# Designing a minibinder for a Cyanovirin-N domain-containing protein

The target is a Cyanovirin-N domain-containing protein from Pseudomonadota.

Target sequence: MKNFFLTAAFVCAAGGAYAAPSTFQQTCSNIEFAYLGSDAGVAATCLTAAGAPNQTSIVVPGISNENGTLTRSGGASSFQKSCGNIDIQITGTAGVFLTALCRDGNGNSQSTSIEIEGLGNNDGNLAF

Starting binder sequence: MTIEEKKNLFREMYLDFMRKLFGEDEDLDEFVDDQVDFYVEDDELFDKAYDWFSKQFEKYANQ

This is the structural model for those sequences.
Amino acid sequence: MKNFFLTAAFVCAAGGAYAAPSTFQQTCSNIEFAYLGSDAGVAATCLTAAGAPNQTSIVVPGISNENGTLTRSGGASSFQKSCGNIDIQITGTAGVFLTALCRDGNGNSQSTSIEIEGLGNNDGNLAF
Amino acid sequence: MTIEEKKNLFREMYLDFMRKLFGEDEDLDEFVDDQVDFYVEDDELFDKAYDWFSKQFEKYANQ
């Protein structure tokens, strides 16, 4: 009898000039923005590998408000201090977007969006 | 409660919530005032915002 050990599917990390699109929207529902303390986050109900629903949330880092535009930044997100009407928009082929109304440097509000990249569901838990 | 009473309560709750999360700050207070004004201009938007923020406030308050 031939013993065949675990064949690991080598998923090459897409480490190019861009991050991978989010995939959690395929197996999560009730997706919404959440304040997680003073942090900005996503909350959802995600299916485990066994198909059971699990309530989960995760902090979304690296987003700031630059003069009314949502922009990628290092470290913790800060946009939630000066952006309101925050929502999560899911479009089938376009990806998952965070949308908000952000205050610019003149005190005016700008409608803006940014893609949430690389967010998946790992056995019922949101993970980057 | 009348819609005007709900709007007044919302202004207080939203400011208290944001101050609790981010601390007292004049720029934050101005942002909150502008956001309240945005939410209260449209009754349908206001109903949704009131419901959502009330749940957030209850989550952090001892029920």

Every structure and binding outcome described here comes from computation, and none has been measured in an experiment.

## D34P in helix 2

Does the binder attach to the target better after D34P?

Prediction: No, it attaches far less well. Binder D34 forms a salt bridge with target R103, and with proline in its place the candidate has no reliable bound arrangement. Proline removes the negative charge and lacks the backbone hydrogen that helps hold a helix together, so both effects may contribute. The starting sequence remains the working design.

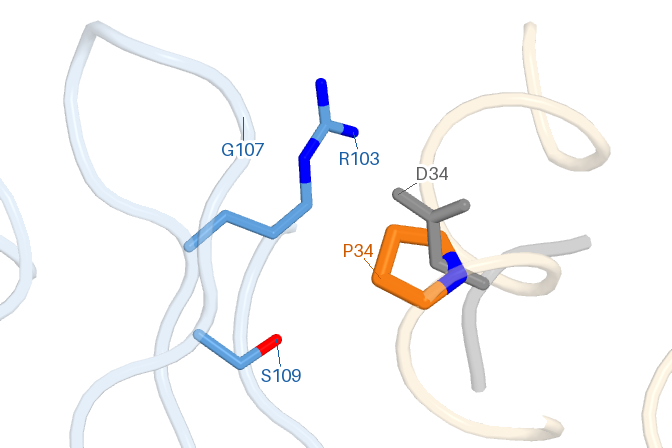
D34P, with the old side chain in gray, the new one in orange, and target R103, G107 and S109 in blue. Each close-up shows one of several predicted models, with close polar atoms joined by dashes; some don't hold up in repeat predictions, and the text doesn't count them.

## E30D in helix 2

If the binder carries E30D, does its binding get stronger?

Prediction: Yes, it gets stronger. Binder E30 makes a salt bridge with target R103, whereas the shorter aspartate only grazes it. Losing a bridge does not itself explain a gain, but perhaps a nearby negative charge is enough when binder D34 already pairs with that arginine. E30D joins the working design.

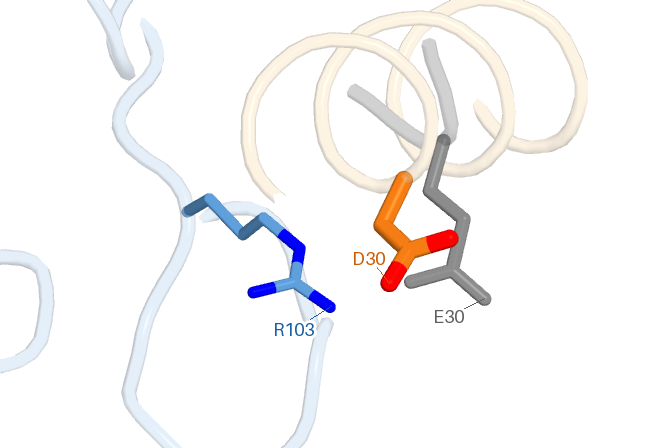
E30D beside target R103.

## F53L in helix 3

Is F53L likely to make the binder stickier toward the target?

Prediction: Yes, likely stickier. Neither side chain at position 53 keeps in contact with the target, but the interface shifts elsewhere. Binder M18 and L28 now rest against target K81, while binder F31 leaves K81 and binder F22 leaves target Y35. The smaller leucine may let the helices settle differently against one another. F53L is carried forward.

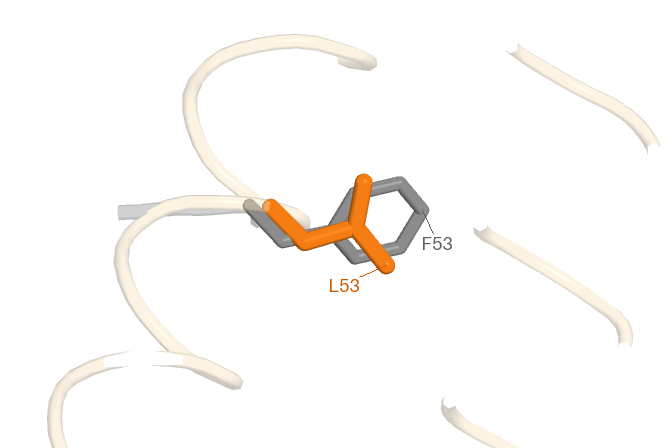
F53L, with no target residue near enough to draw.

## L28F in helix 2

Does the L28F candidate gain or lose affinity for the target?

Prediction: Neither, as affinity stays about the same. Binder L28 lies against target K81, which the bulkier phenylalanine hardly reaches. Meanwhile, binder Q35 trades its hydrogen bond to target S109 for packing against target L101, and binder Y39 gains a hydrogen bond to target N85. These changes may roughly cancel. The working design keeps L28.

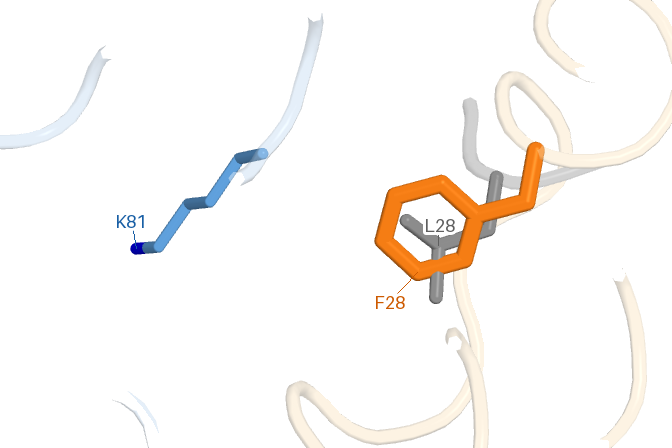
L28F beside target K81.

## Q35N in helix 2

Is Q35N tolerated without loss of affinity?

Prediction: Yes, and affinity even improves. Binder Q35 hydrogen-bonds to target S109. Asparagine carries the same amide on a shorter arm and only brushes target G84, L101 and S109. Elsewhere, binder W52 gains packing against target F33, so the shorter side chain may allow a fit worth more than the lost bond. Q35N joins E30D and F53L in the working design.

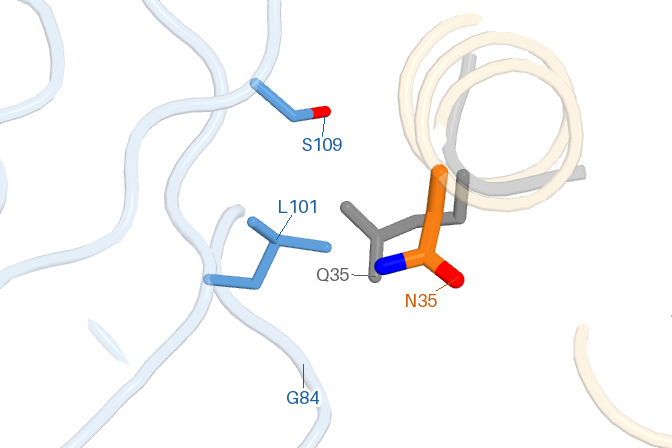
Q35N with target G84, L101 and S109.

## D34L in helix 2

With D34L, does the binder hold the target better than before?

Prediction: No, it holds on much less well. In the working design, D34 nestles against target R103 and G107 and forms a salt bridge with the arginine. The leucine candidate cannot be placed on the target with confidence. Leucine suits helices well, which points to the missing carboxylate as the likely problem. D34 stays.

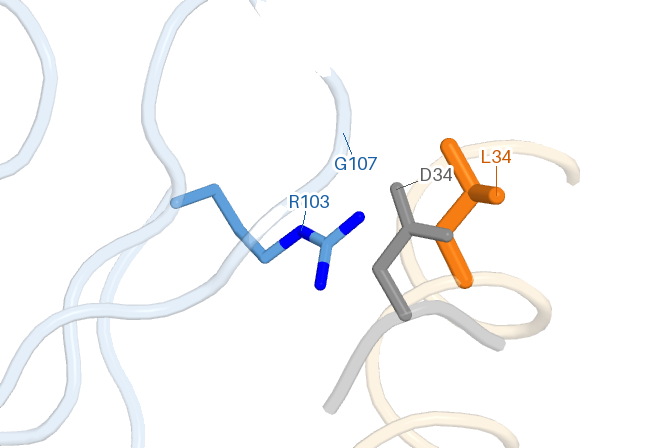
D34L with target R103 and G107.

## M13E in helix 1

Would M13E strengthen binding to the target?

Prediction: No, it would weaken it sharply. Neither methionine nor glutamate makes a lasting target contact here. Binder W52 loses its packing with target F33, and binder K55 loses its salt bridge to target E32, although binder Y39 gains packing and a hydrogen bond to the backbone at target N85. A charge in place of a hydrophobic side chain may disturb the binder's own helix packing. M13 is retained.

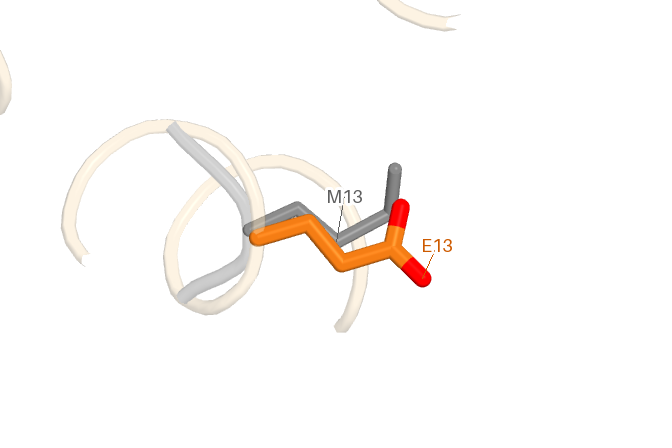
M13E, with no target residue close enough to appear.

## D34S in helix 2

Is D34S likely to give a stickier binder?

Prediction: No, likely a far less sticky one. Serine only skims target R103 and G107, where aspartate packs closely and pairs with the arginine's charge. Proline, leucine and serine differ widely, yet all lack a negative charge and all fare badly, suggesting that the salt bridge is what this position needs. The working design is unchanged.

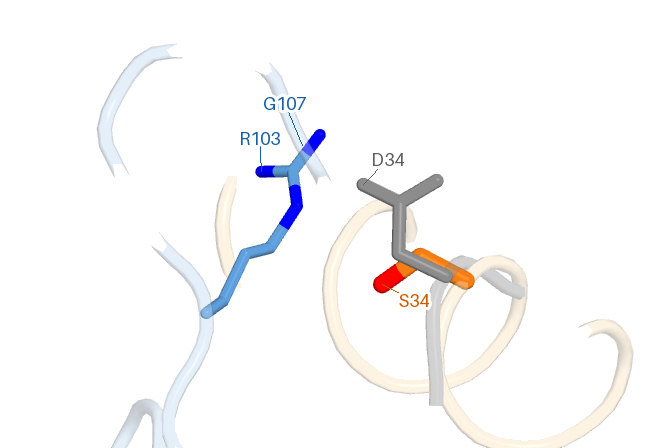
D34S with target R103 and G107.

## Y39F in helix 2

Does affinity rise or fall with Y39F?

Prediction: It falls steeply. The replacement removes only a hydroxyl, and either ring sits against target L101. Elsewhere, binder W52 loses its contact with target F33. Y39 hydrogen-bonds to the backbone of target N85 in the starting design, but not in the working design, so the local contacts leave this large drop unexplained. Tyrosine stays.

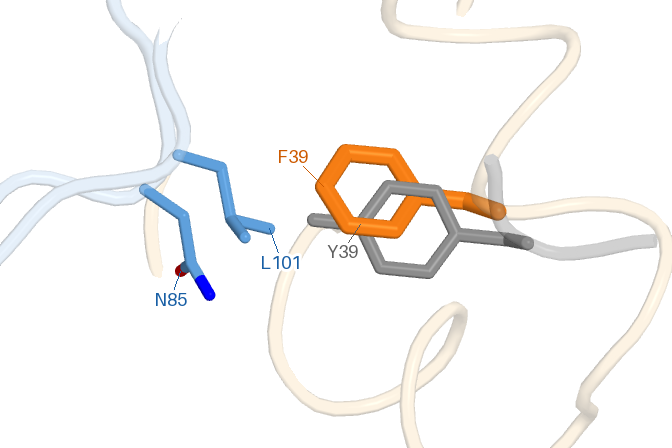
Y39F with target N85 and L101.

## F31Y in helix 2

Can the binder take F31Y without losing affinity?

Prediction: No, a great deal of affinity is lost. Binder F31 presses against target S82, C83 and R103, and tyrosine keeps S82 and R103 but gives up C83. Binder W52 also parts from target F33, and binder K55 from target E32. The added hydroxyl may be hard to accommodate here, nudging the binder out of position. F31 is kept.

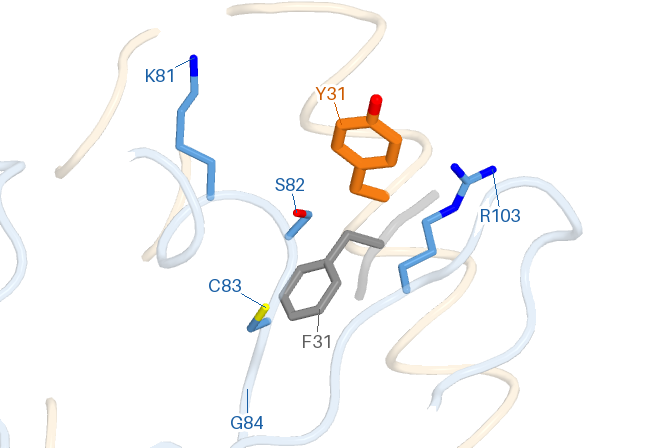
F31Y with target K81, S82, C83, G84 and R103.

## Q56W in helix 3

Does Q56W help the binder attach to the target?

Prediction: No, it attaches much more weakly. Binder Q56 lies against target Y35, while the tryptophan candidate finds no convincing way to dock. An aromatic partner for a tyrosine can be favorable, but the large, rigid indole probably does not fit where a flexible glutamine does. The working design keeps Q56.

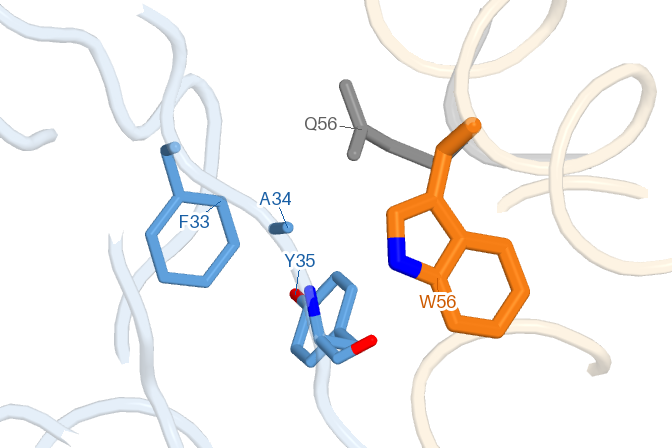
Q56W laid onto the working design's pose, with target F33, A34 and Y35.

## L21M in helix 1

If the binder carries L21M, does it bind more strongly?

Prediction: No, binding weakens greatly instead. Binder L21 also leans on target Y35, and with methionine the binder's placement becomes uncertain. Both side chains are hydrophobic and similar in size, so shape may be decisive, with branched leucine fitting the ring better than a straight, flexible chain. L21 remains.

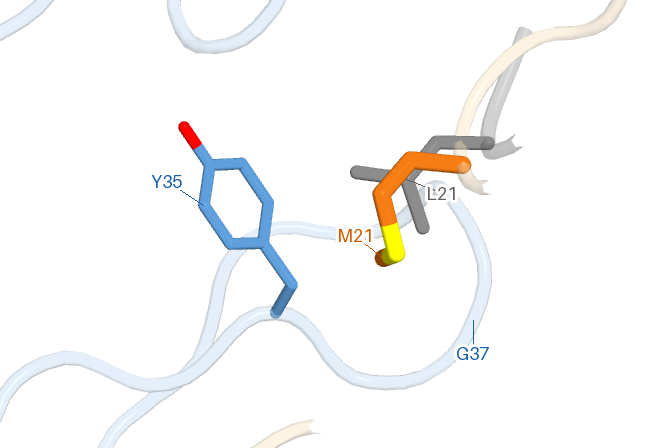
L21M with target Y35 and G37.

## F22A in helix 1

Is the binder likely to be stickier with F22A?

Prediction: No, likely much less sticky. Binder F22 covers target S38, Q80 and K81, and the alanine candidate yields no dependable complex. Even polar residues offer carbon atoms for a ring to pack against, and alanine's methyl group is presumably too small to reach them. The replacement is dropped.

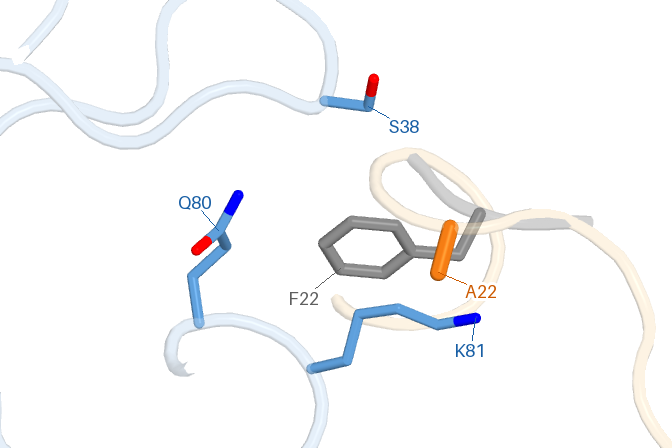
F22A laid onto the working design's pose, with target S38, Q80 and K81.

## Y14W in helix 1

Does the Y14W candidate gain affinity or lose it?

Prediction: It loses affinity by a wide margin. Binder Y14 makes only glancing contact with target Y35, C83, G84 and N85, yet with tryptophan no clear binding arrangement emerges. Light contact need not mean spare room, and the larger ring may crowd this spot, though the lost hydroxyl could also matter. Y14 stays.

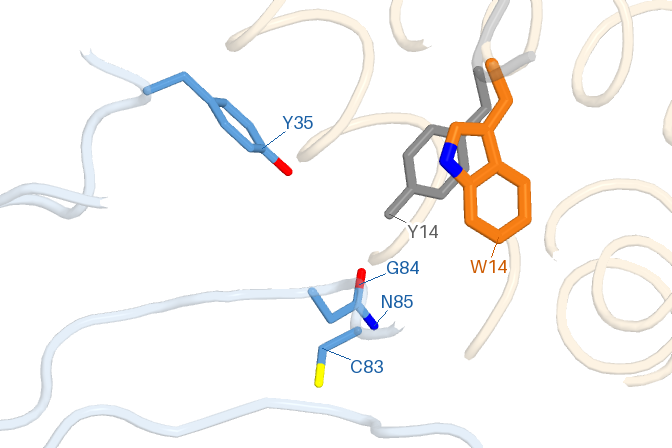
Y14W with target Y35, C83, G84 and N85.

## F22T in helix 1

Does the binder tolerate F22T with its affinity intact?

Prediction: No, affinity drops heavily. Without the ring that spans target S38, Q80 and K81, the candidate has no well-defined position on the target. Threonine is more polar than alanine and less suited to helices, but since both fare badly, the simplest reading is that the missing ring matters most. F22 is retained.

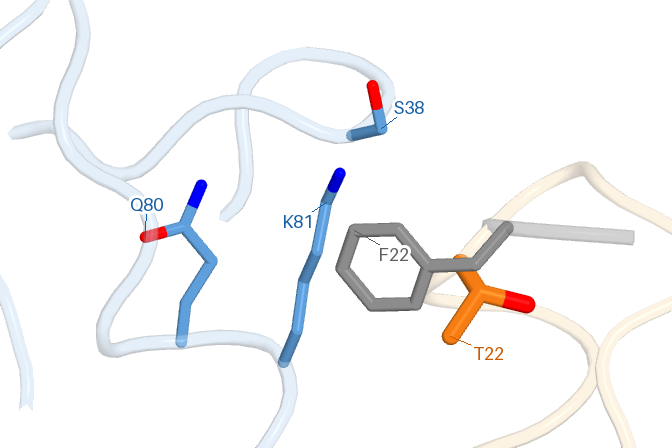
F22T with target S38, Q80 and K81.

## D30N in helix 2

After D30N, does the binder attach better than before?

Prediction: No, it attaches far less well. Aspartate and asparagine both make only faint contact with target R103, so the contacts do not explain the difference. The two are nearly the same shape, which suggests that the negative charge matters, perhaps by attracting R103 from a distance. The working design keeps D30.

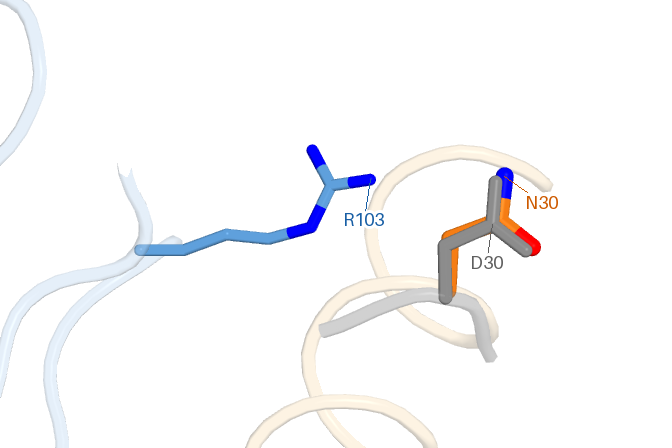
D30N beside target R103.

## The final design: E30D, Q35N and F53L

The best design overall carries E30D, Q35N and F53L. It is predicted to bind far better than the starting sequence, and its interface is modelled with confidence.

Final binder sequence: MTIEEKKNLFREMYLDFMRKLFGEDEDLDDFVDDNVDFYVEDDELFDKAYDWLSKQFEKYANQ

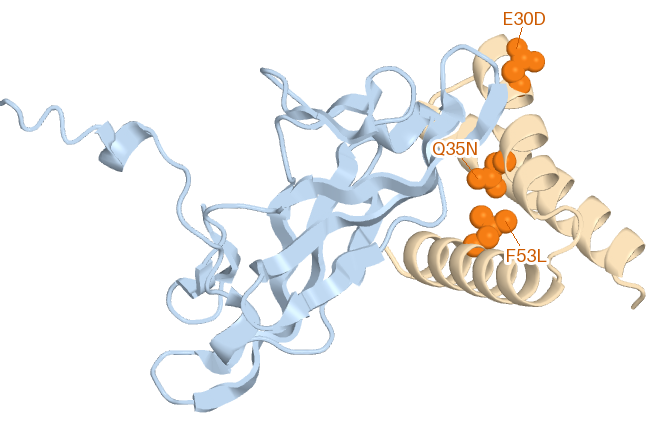
The whole final complex, with the target in pale blue, the binder in pale orange, and the side chains changed by E30D, Q35N and F53L as orange spheres.

## What this target wants from a binder

Around target R103, the predictions favor negative charge: an aspartate at binder position 34 for the salt bridge, and another at 30, where it outperforms both glutamate and asparagine.

They also favor hydrophobic side chains of particular shapes. Binder L21 meets target Y35, binder F22 covers target S38, Q80 and K81, binder F31 sits on target S82, C83 and R103, and binder Y39 rests on target L101. Binder W52 spans target F33, Y35 and G84 through I86, and hydrogen-bonds to the I86 backbone. Binder F17, M18 and F38 add packing, while salt bridges join binder D25 to target K81 and binder K55 and K59 to target E32. The roles of W52 and these further residues rest on the modelled structure, since no candidate replaces them.

The predictions argue against neutralizing binder position 30 or 34, shrinking F22, putting tryptophan at 14 or 56, or placing glutamate at 13. Even the mild-looking L21M, F31Y and Y39F carry large computed costs. The favored replacements are all modestly smaller side chains of similar chemistry, at positions 30, 35 and 53, which end up touching the target lightly or not at all.